# Mutating a minibinder against a Novosphingobium C-deglycosylation enzyme

The starting design is a 79-residue minibinder that meets its target, the beta subunit of a C-deglycosylation enzyme from an unclassified Novosphingobium, with two helices.

Target sequence, possibly a single domain: MLPVERVIAENGLHICADGVRIDVRLPWYRSLPLSTIEIEALSIGGTPIDLTSVRFELEGKRWDFHQLAEQTDAFWFVLDQAQLLVPGQTLEPGSEHEVAVTIALYPPYIPGMRRSNSQKLTLKALEGKVQ

Starting design: NHELRRMYKYLVKDFRAYTNAYNKTSSKDAKALIISAQSMIVKDMESLLEKAKGDPELSRKIIAALGIMRATIREFEGQ

Co-folded model of the target and the binder:
Amino acid sequence: MLPVERVIAENGLHICADGVRIDVRLPWYRSLPLSTIEIEALSIGGTPIDLTSVRFELEGKRWDFHQLAEQTDAFWFVLDQAQLLVPGQTLEPGSEHEVAVTIALYPPYIPGMRRSNSQKLTLKALEGKVQ
Amino acid sequence: NHELRRMYKYLVKDFRAYTNAYNKTSSKDAKALIISAQSMIVKDMESLLEKAKGDPELSRKIIAALGIMRATIREFEGQ
Repeated sequence: MLPVERVIAENGLHICADGVRIDVRLPWYRSLPLSTIEIEALSIGGTPIDLTSVRFELEGKRWDFHQLAEQTDAFWFVLDQAQLLVPGQTLEPGSEHEVAVTIALYPPYIPGMRRSNSQKLTLKALEGKVQ
Repeated sequence: NHELRRMYKYLVKDFRAYTNAYNKTSSKDAKALIISAQSMIVKDMESLLEKAKGDPELSRKIIAALGIMRATIREFEGQ
């Protein structure tokens, strides 16, 4: 299974003081600038999450999703995880939820290509250690 | 040529990240996935070499990198 087929990190659902965090992987075999990445969909327990409230975090920096298009020099490196931050969301520790994430990417070196990668995974809500 | 040099830099960085991951895992499935990704990076480096024909310094760097990358993949495939 290539990195392009993995979107949600194993054990990637975390409860934090300020909401829920979901660990995600770059679903591509090469590093890409954030300006070529879009988060198209997110759901928890079958409930779609309003993407305008969600923040993207990579290497300690945070953006609203609409800000990613301007990040031509910030790269998401292969094998690095990013976090989707869902503020105000509460989950019971140890409860299991179906998480669905769709990430689209358009590598700048493949003109006209836009690839949408989706994954749905049942995850246990873990007490977070990333705050 | 600035964009080509940026592409070269990140291809090398990604290949190295996969090499480090290969050396840290004991999973045969993970190792096979890493070799597959590295093989795709080599193909991208070959395509970049064609685009870099007008830049002799970058072309030499790409040729040297390809030599190392191909040798690394052969070593991994022989394990």

The site is mostly loops. The binder's first helix runs along the target's T72 to L79 stretch and reaches Y29, R30, S31 and Y109. Its second helix covers the target's M1, L2, Y29 and R30.

All structures and outcomes here are computed, not measured. Each candidate is made from and compared with the reference, the best design so far. Mutations always refer to the binder.

## Y10R and L11F

Is the candidate with Y10R and L11F a better binder than the starting design? No, it is predicted to bind far worse. In the first helix, Y10 lies against the target's F75 and F77, and L11 against its R30. The candidate has no reliable placement, and the harm could come from losing an aromatic ring, crowding R30, or both.

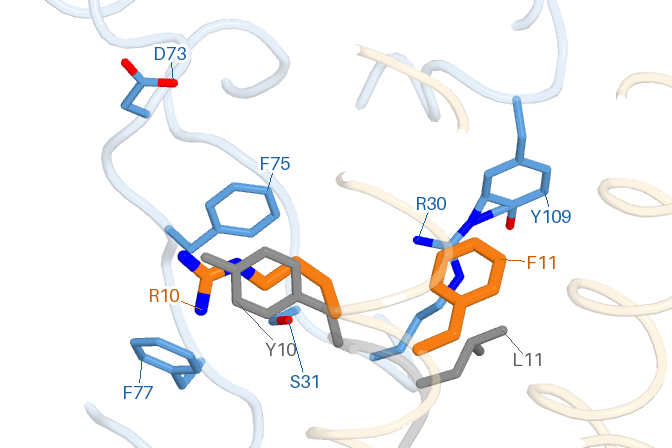
Y10R and L11F near the target's R30, F75 and F77, with old side chains gray, new ones orange and target residues blue. In every panel, a dashed line is a polar contact in that particular model; the text follows the consensus of the predictions, so the two can differ.

## K13L

What's the verdict on K13L? Unfavourable, with much weaker predicted binding. K13, in the first helix, rests against the target's F77, and with leucine the model finds no convincing complex. Although leucine often suits an aromatic neighbour, lysine's reach or positive charge may matter more here.

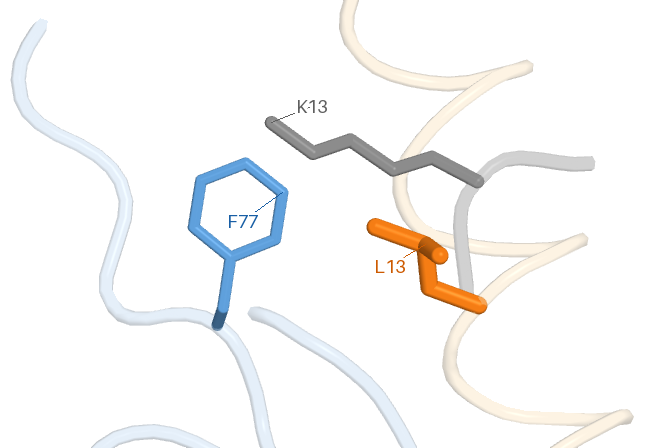
K13L beside the target's F77.

## L11M

Is L11M predicted to improve on the reference? Yes, and this candidate becomes the reference. Methionine keeps leucine's contact with the target's R30, and the binder's I41 now meets that arginine too. An unbranched, uncharged side chain may let both helices settle more closely around it.

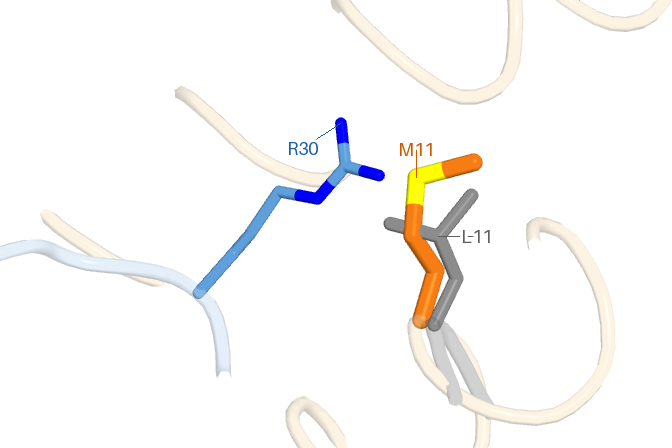
L11M beside the target's R30.

## A21G

Does A21G make a better binder? No, it is about equal in the prediction, and alanine stays. A21, in the first helix, only grazes the target's L79, while glycine makes no consistent contact. The methyl group seems to contribute little.

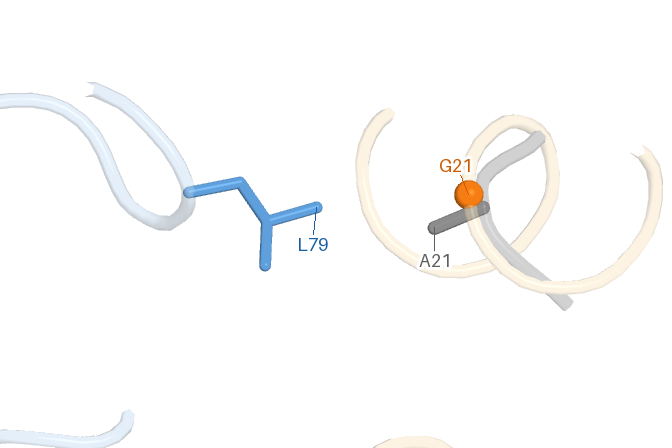
A21G near the target's L79.

## M7I and L33R

What's the verdict on M7I with L33R? Unfavourable: computed binding falls sharply. M7, in the first helix, touches the target's Y109, while L33, in the second, covers its M1, L2 and P3. The candidate cannot be placed reliably. Isoleucine branches close to the backbone and arginine brings charge to a greasy patch, so either could be responsible.

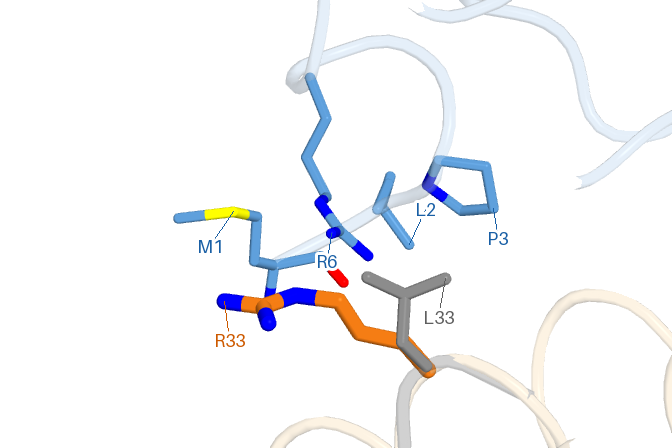
L33R, laid onto the earlier design's pose, near the target's M1, L2 and P3.

## D14H

Is D14H expected to be an improvement? No, it is a large step backward. D14, in the first helix, fits among the target's R30, S31 and V78 and hydrogen-bonds to both the backbone and side chain of S31. Histidine yields no dependable pose, probably because its larger ring cannot reproduce that snug polar fit.

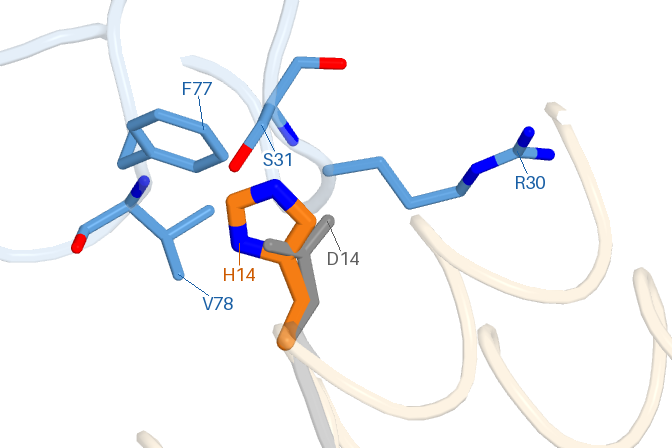
D14H, laid onto the earlier design's pose, among the target's R30, S31, F77 and V78.

## R6Y and K13D

Does the candidate with R6Y and K13D bind better? No, it is modelled as far worse. The binder's R6 forms a salt bridge with the target's D73, hydrogen-bonds to the T72 backbone and leans on F75, while K13 meets F77. The candidate has no trustworthy pose. Both mutations remove positive charge near an acidic stretch of the target, but their effects cannot be separated.

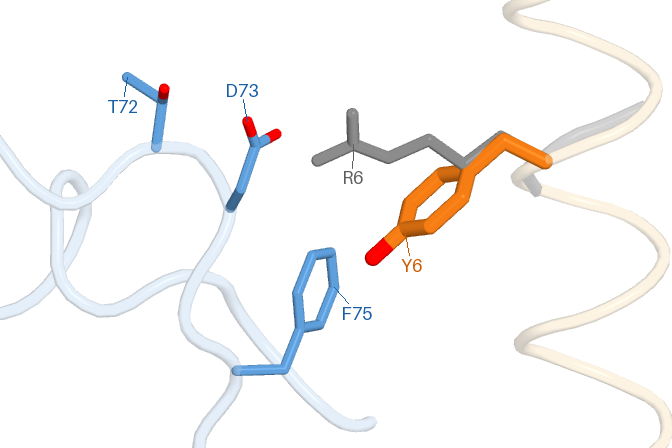
R6Y, laid onto the earlier design's pose, near the target's T72, D73 and F75.

## Y18W and D44T

What's the verdict on Y18W with D44T? Unfavourable, with far weaker predicted binding. In the first helix, tryptophan keeps tyrosine's hydrogen bond to the target's Y29 backbone and its contacts with Y29, V78 and L79. In the second, threonine still hydrogen-bonds to Y29 and newly touches Y109, but loses aspartate's packing against Y29 and R30 and its salt bridge to R30.

The binder's I41 also leaves R30, while its A37 gains contact with Y29. The loosened hold on R30 is a plausible cause, though this pair alone cannot establish it.

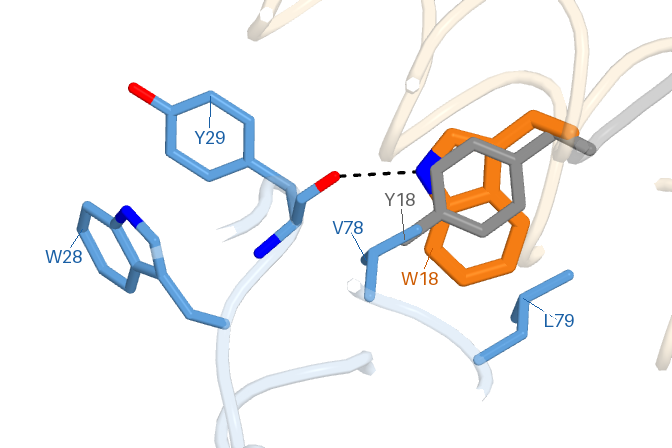
Y18W near the target's W28, Y29, V78 and L79.

## Y18V

Is Y18V predicted to improve on the reference? No, it is a major setback, with no reliable pose. Valine is short and has no side-chain hydrogen-bond donor, so it presumably can neither span the target's Y29, V78 and L79 nor bond to the Y29 backbone as tyrosine does.

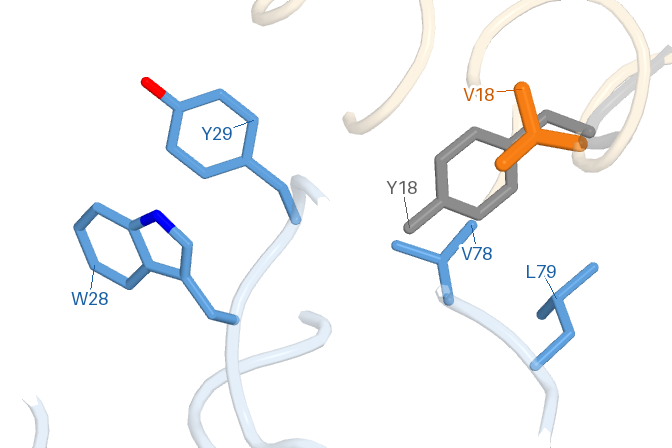
Y18V, laid onto the earlier design's pose, near the target's Y29, V78 and L79.

## M11F

Does M11F give a better binder? No, predicted binding is far poorer. Methionine's contact with the target's R30 gives way to an uncertain pose, suggesting that a rigid ring does not fit here. Phenylalanine alone could therefore account for the earlier result with Y10R and L11F, leaving the effect of Y10R unknown.

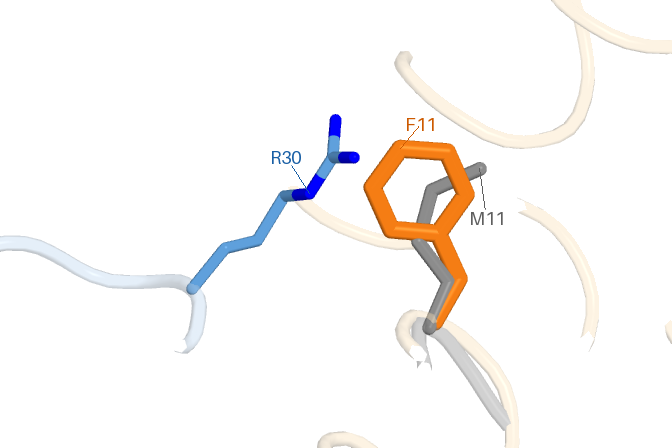
M11F, laid onto the earlier design's pose, beside the target's R30.

## D44L

What's the verdict on D44L? Unfavourable, with a steep drop in computed binding and no convincing complex. Leucine is similar to aspartate in shape but can form neither its hydrogen bond to the target's Y29 nor its salt bridge to R30. Together with the candidate carrying D44T, this suggests that the negative charge matters.

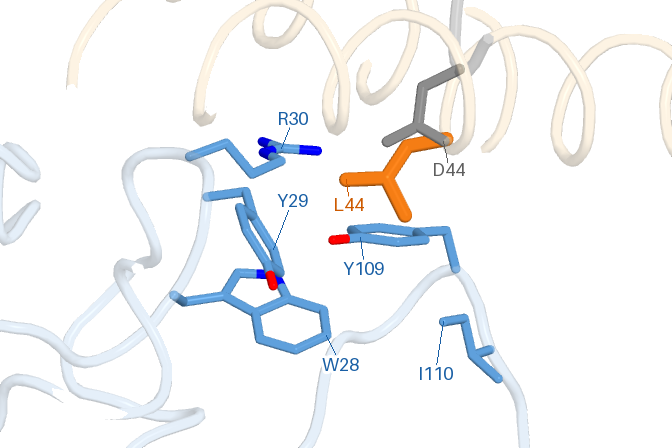
D44L near the target's Y29, R30 and Y109.

## I41Q

Is I41Q expected to be an improvement? No, it is a step backward. I41, in the second helix, nestles against the target's Y29 and R30. Glutamine trades that packing for a hydrogen bond to the Y29 backbone, while the binder's Y18 loses its own bond to that backbone. The new bond may simply displace the old one, at the cost of hydrophobic contact.

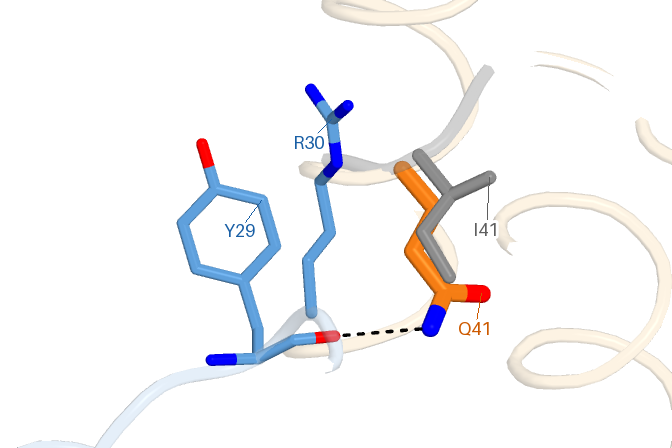
I41Q beside the target's Y29 and R30.

## K13R and A37P

Does the candidate with K13R and A37P bind better? Yes, according to the prediction, and both mutations join L11M in the reference. Arginine lies against the target's F77 as lysine does, keeping a long, positive side chain there. In the second helix, A37 brushes the target's P3 and Y29, whereas proline brushes only Y29. These contacts do not explain the gain, and neither mutation can be credited alone.

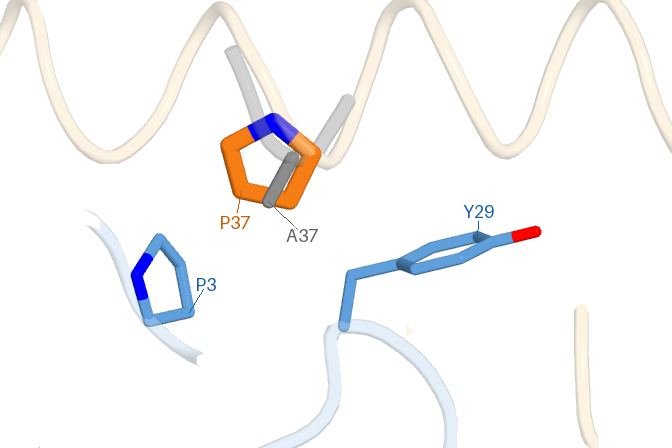
A37P near the target's P3 and Y29.

## Y18W

What's the verdict on Y18W by itself? Favourable: predicted binding improves, and this candidate becomes the reference. Tryptophan preserves the hydrogen bond to the target's Y29 backbone and the contacts with V78 and L79, and adds packing against P3, V4 and Y29. The binder's L33 also picks up the target's P3.

The larger ring appears to fill more of this hydrophobic site while still offering a donor. That points to D44T as the problem in the earlier pair, although the reference has since acquired K13R and A37P.

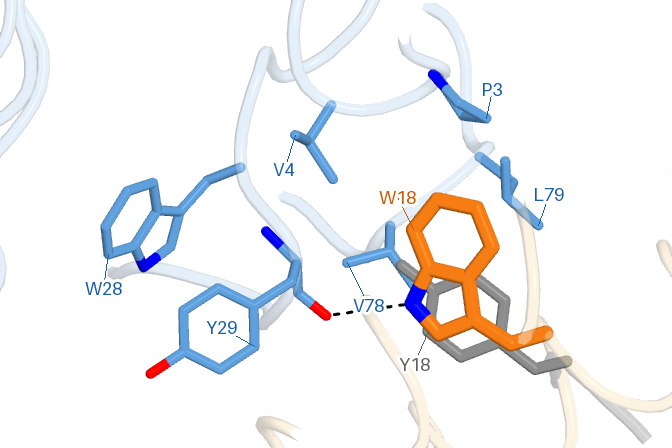
Y18W among the target's P3, V4, Y29, V78 and L79.

## M11E and M40E

Is the candidate with M11E and M40E predicted to be an improvement? No, it is a large step backward. E11 keeps methionine's contact with the target's R30 and adds a salt bridge, while E40, in the second helix, still touches the target's Y29. The contacts do not explain the loss. Partly burying new charges near the binder's acidic D14 and D44 may cost more than the salt bridge returns.

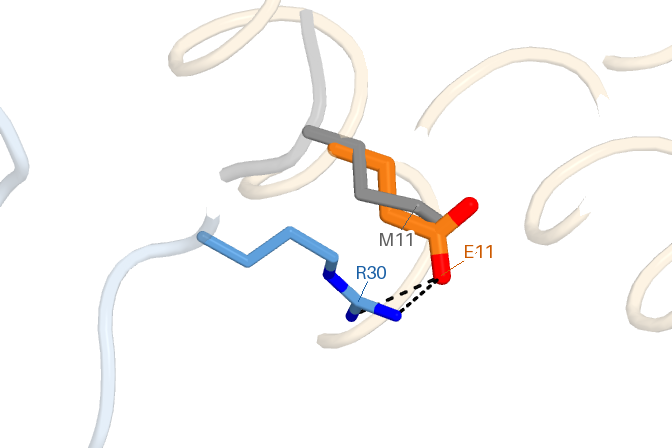
M11E beside the target's R30.

## D14S

Does D14S make a better binder? No, it is expected to bind worse. Serine keeps the contact with the target's R30 and the hydrogen bond to the S31 backbone, but loses the bond to the S31 side chain and the packing against S31 and V78. It seems small enough to fit, yet too short to do all of aspartate's work.

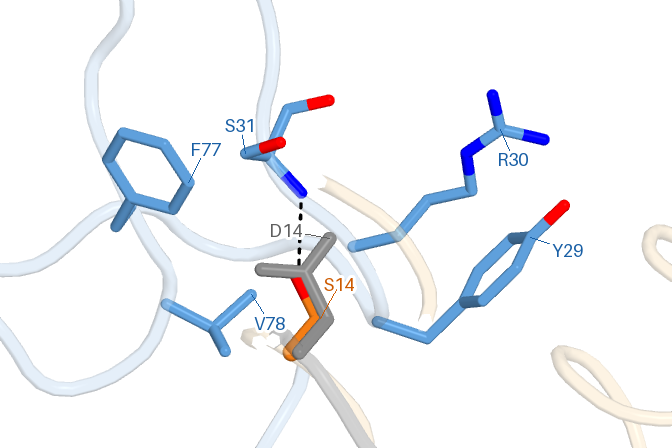
D14S among the target's R30, S31 and V78.

## The final design

The best design overall carries L11M, K13R, Y18W and A37P. It is predicted to bind far better than the starting design, with a confidently modelled interface in which the binder's R13 also forms a salt bridge with the target's D80.

Final sequence: NHELRRMYKYMVRDFRAWTNAYNKTSSKDAKALIISPQSMIVKDMESLLEKAKGDPELSRKIIAALGIMRATIREFEGQ

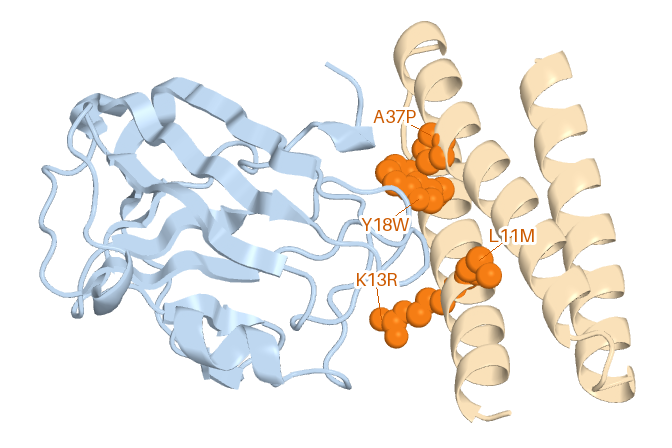
The whole final complex, with the target pale blue, the binder pale orange and side chains that differ from the start as orange spheres.

## What does this target want from a binder?

The predictions favour a close fit around the target's Y29, R30 and S31. On the binder, that means aspartate at 14 to hydrogen-bond with S31, aspartate at 44 to engage Y29 and R30, flexible methionine at 11 and hydrophobic isoleucine at 41. Position 18 does best with a large aromatic donor, tryptophan, which bonds to the Y29 backbone and reaches from P3 and V4 to V78 and L79.

Along the target's D73 to D80 stretch, the predictions favour a long, positive side chain at binder position 13. The binder's R6, Y10, L33 and M40 also carry the interface and are sensible to keep, though each is mutated only as part of a pair, as is position 37.

The predictions argue against phenylalanine at 11, leucine at 13, histidine or serine at 14, valine at 18, glutamine at 41 and losing the charge at 44. They also caution that a new hydrogen bond or salt bridge need not make a better design.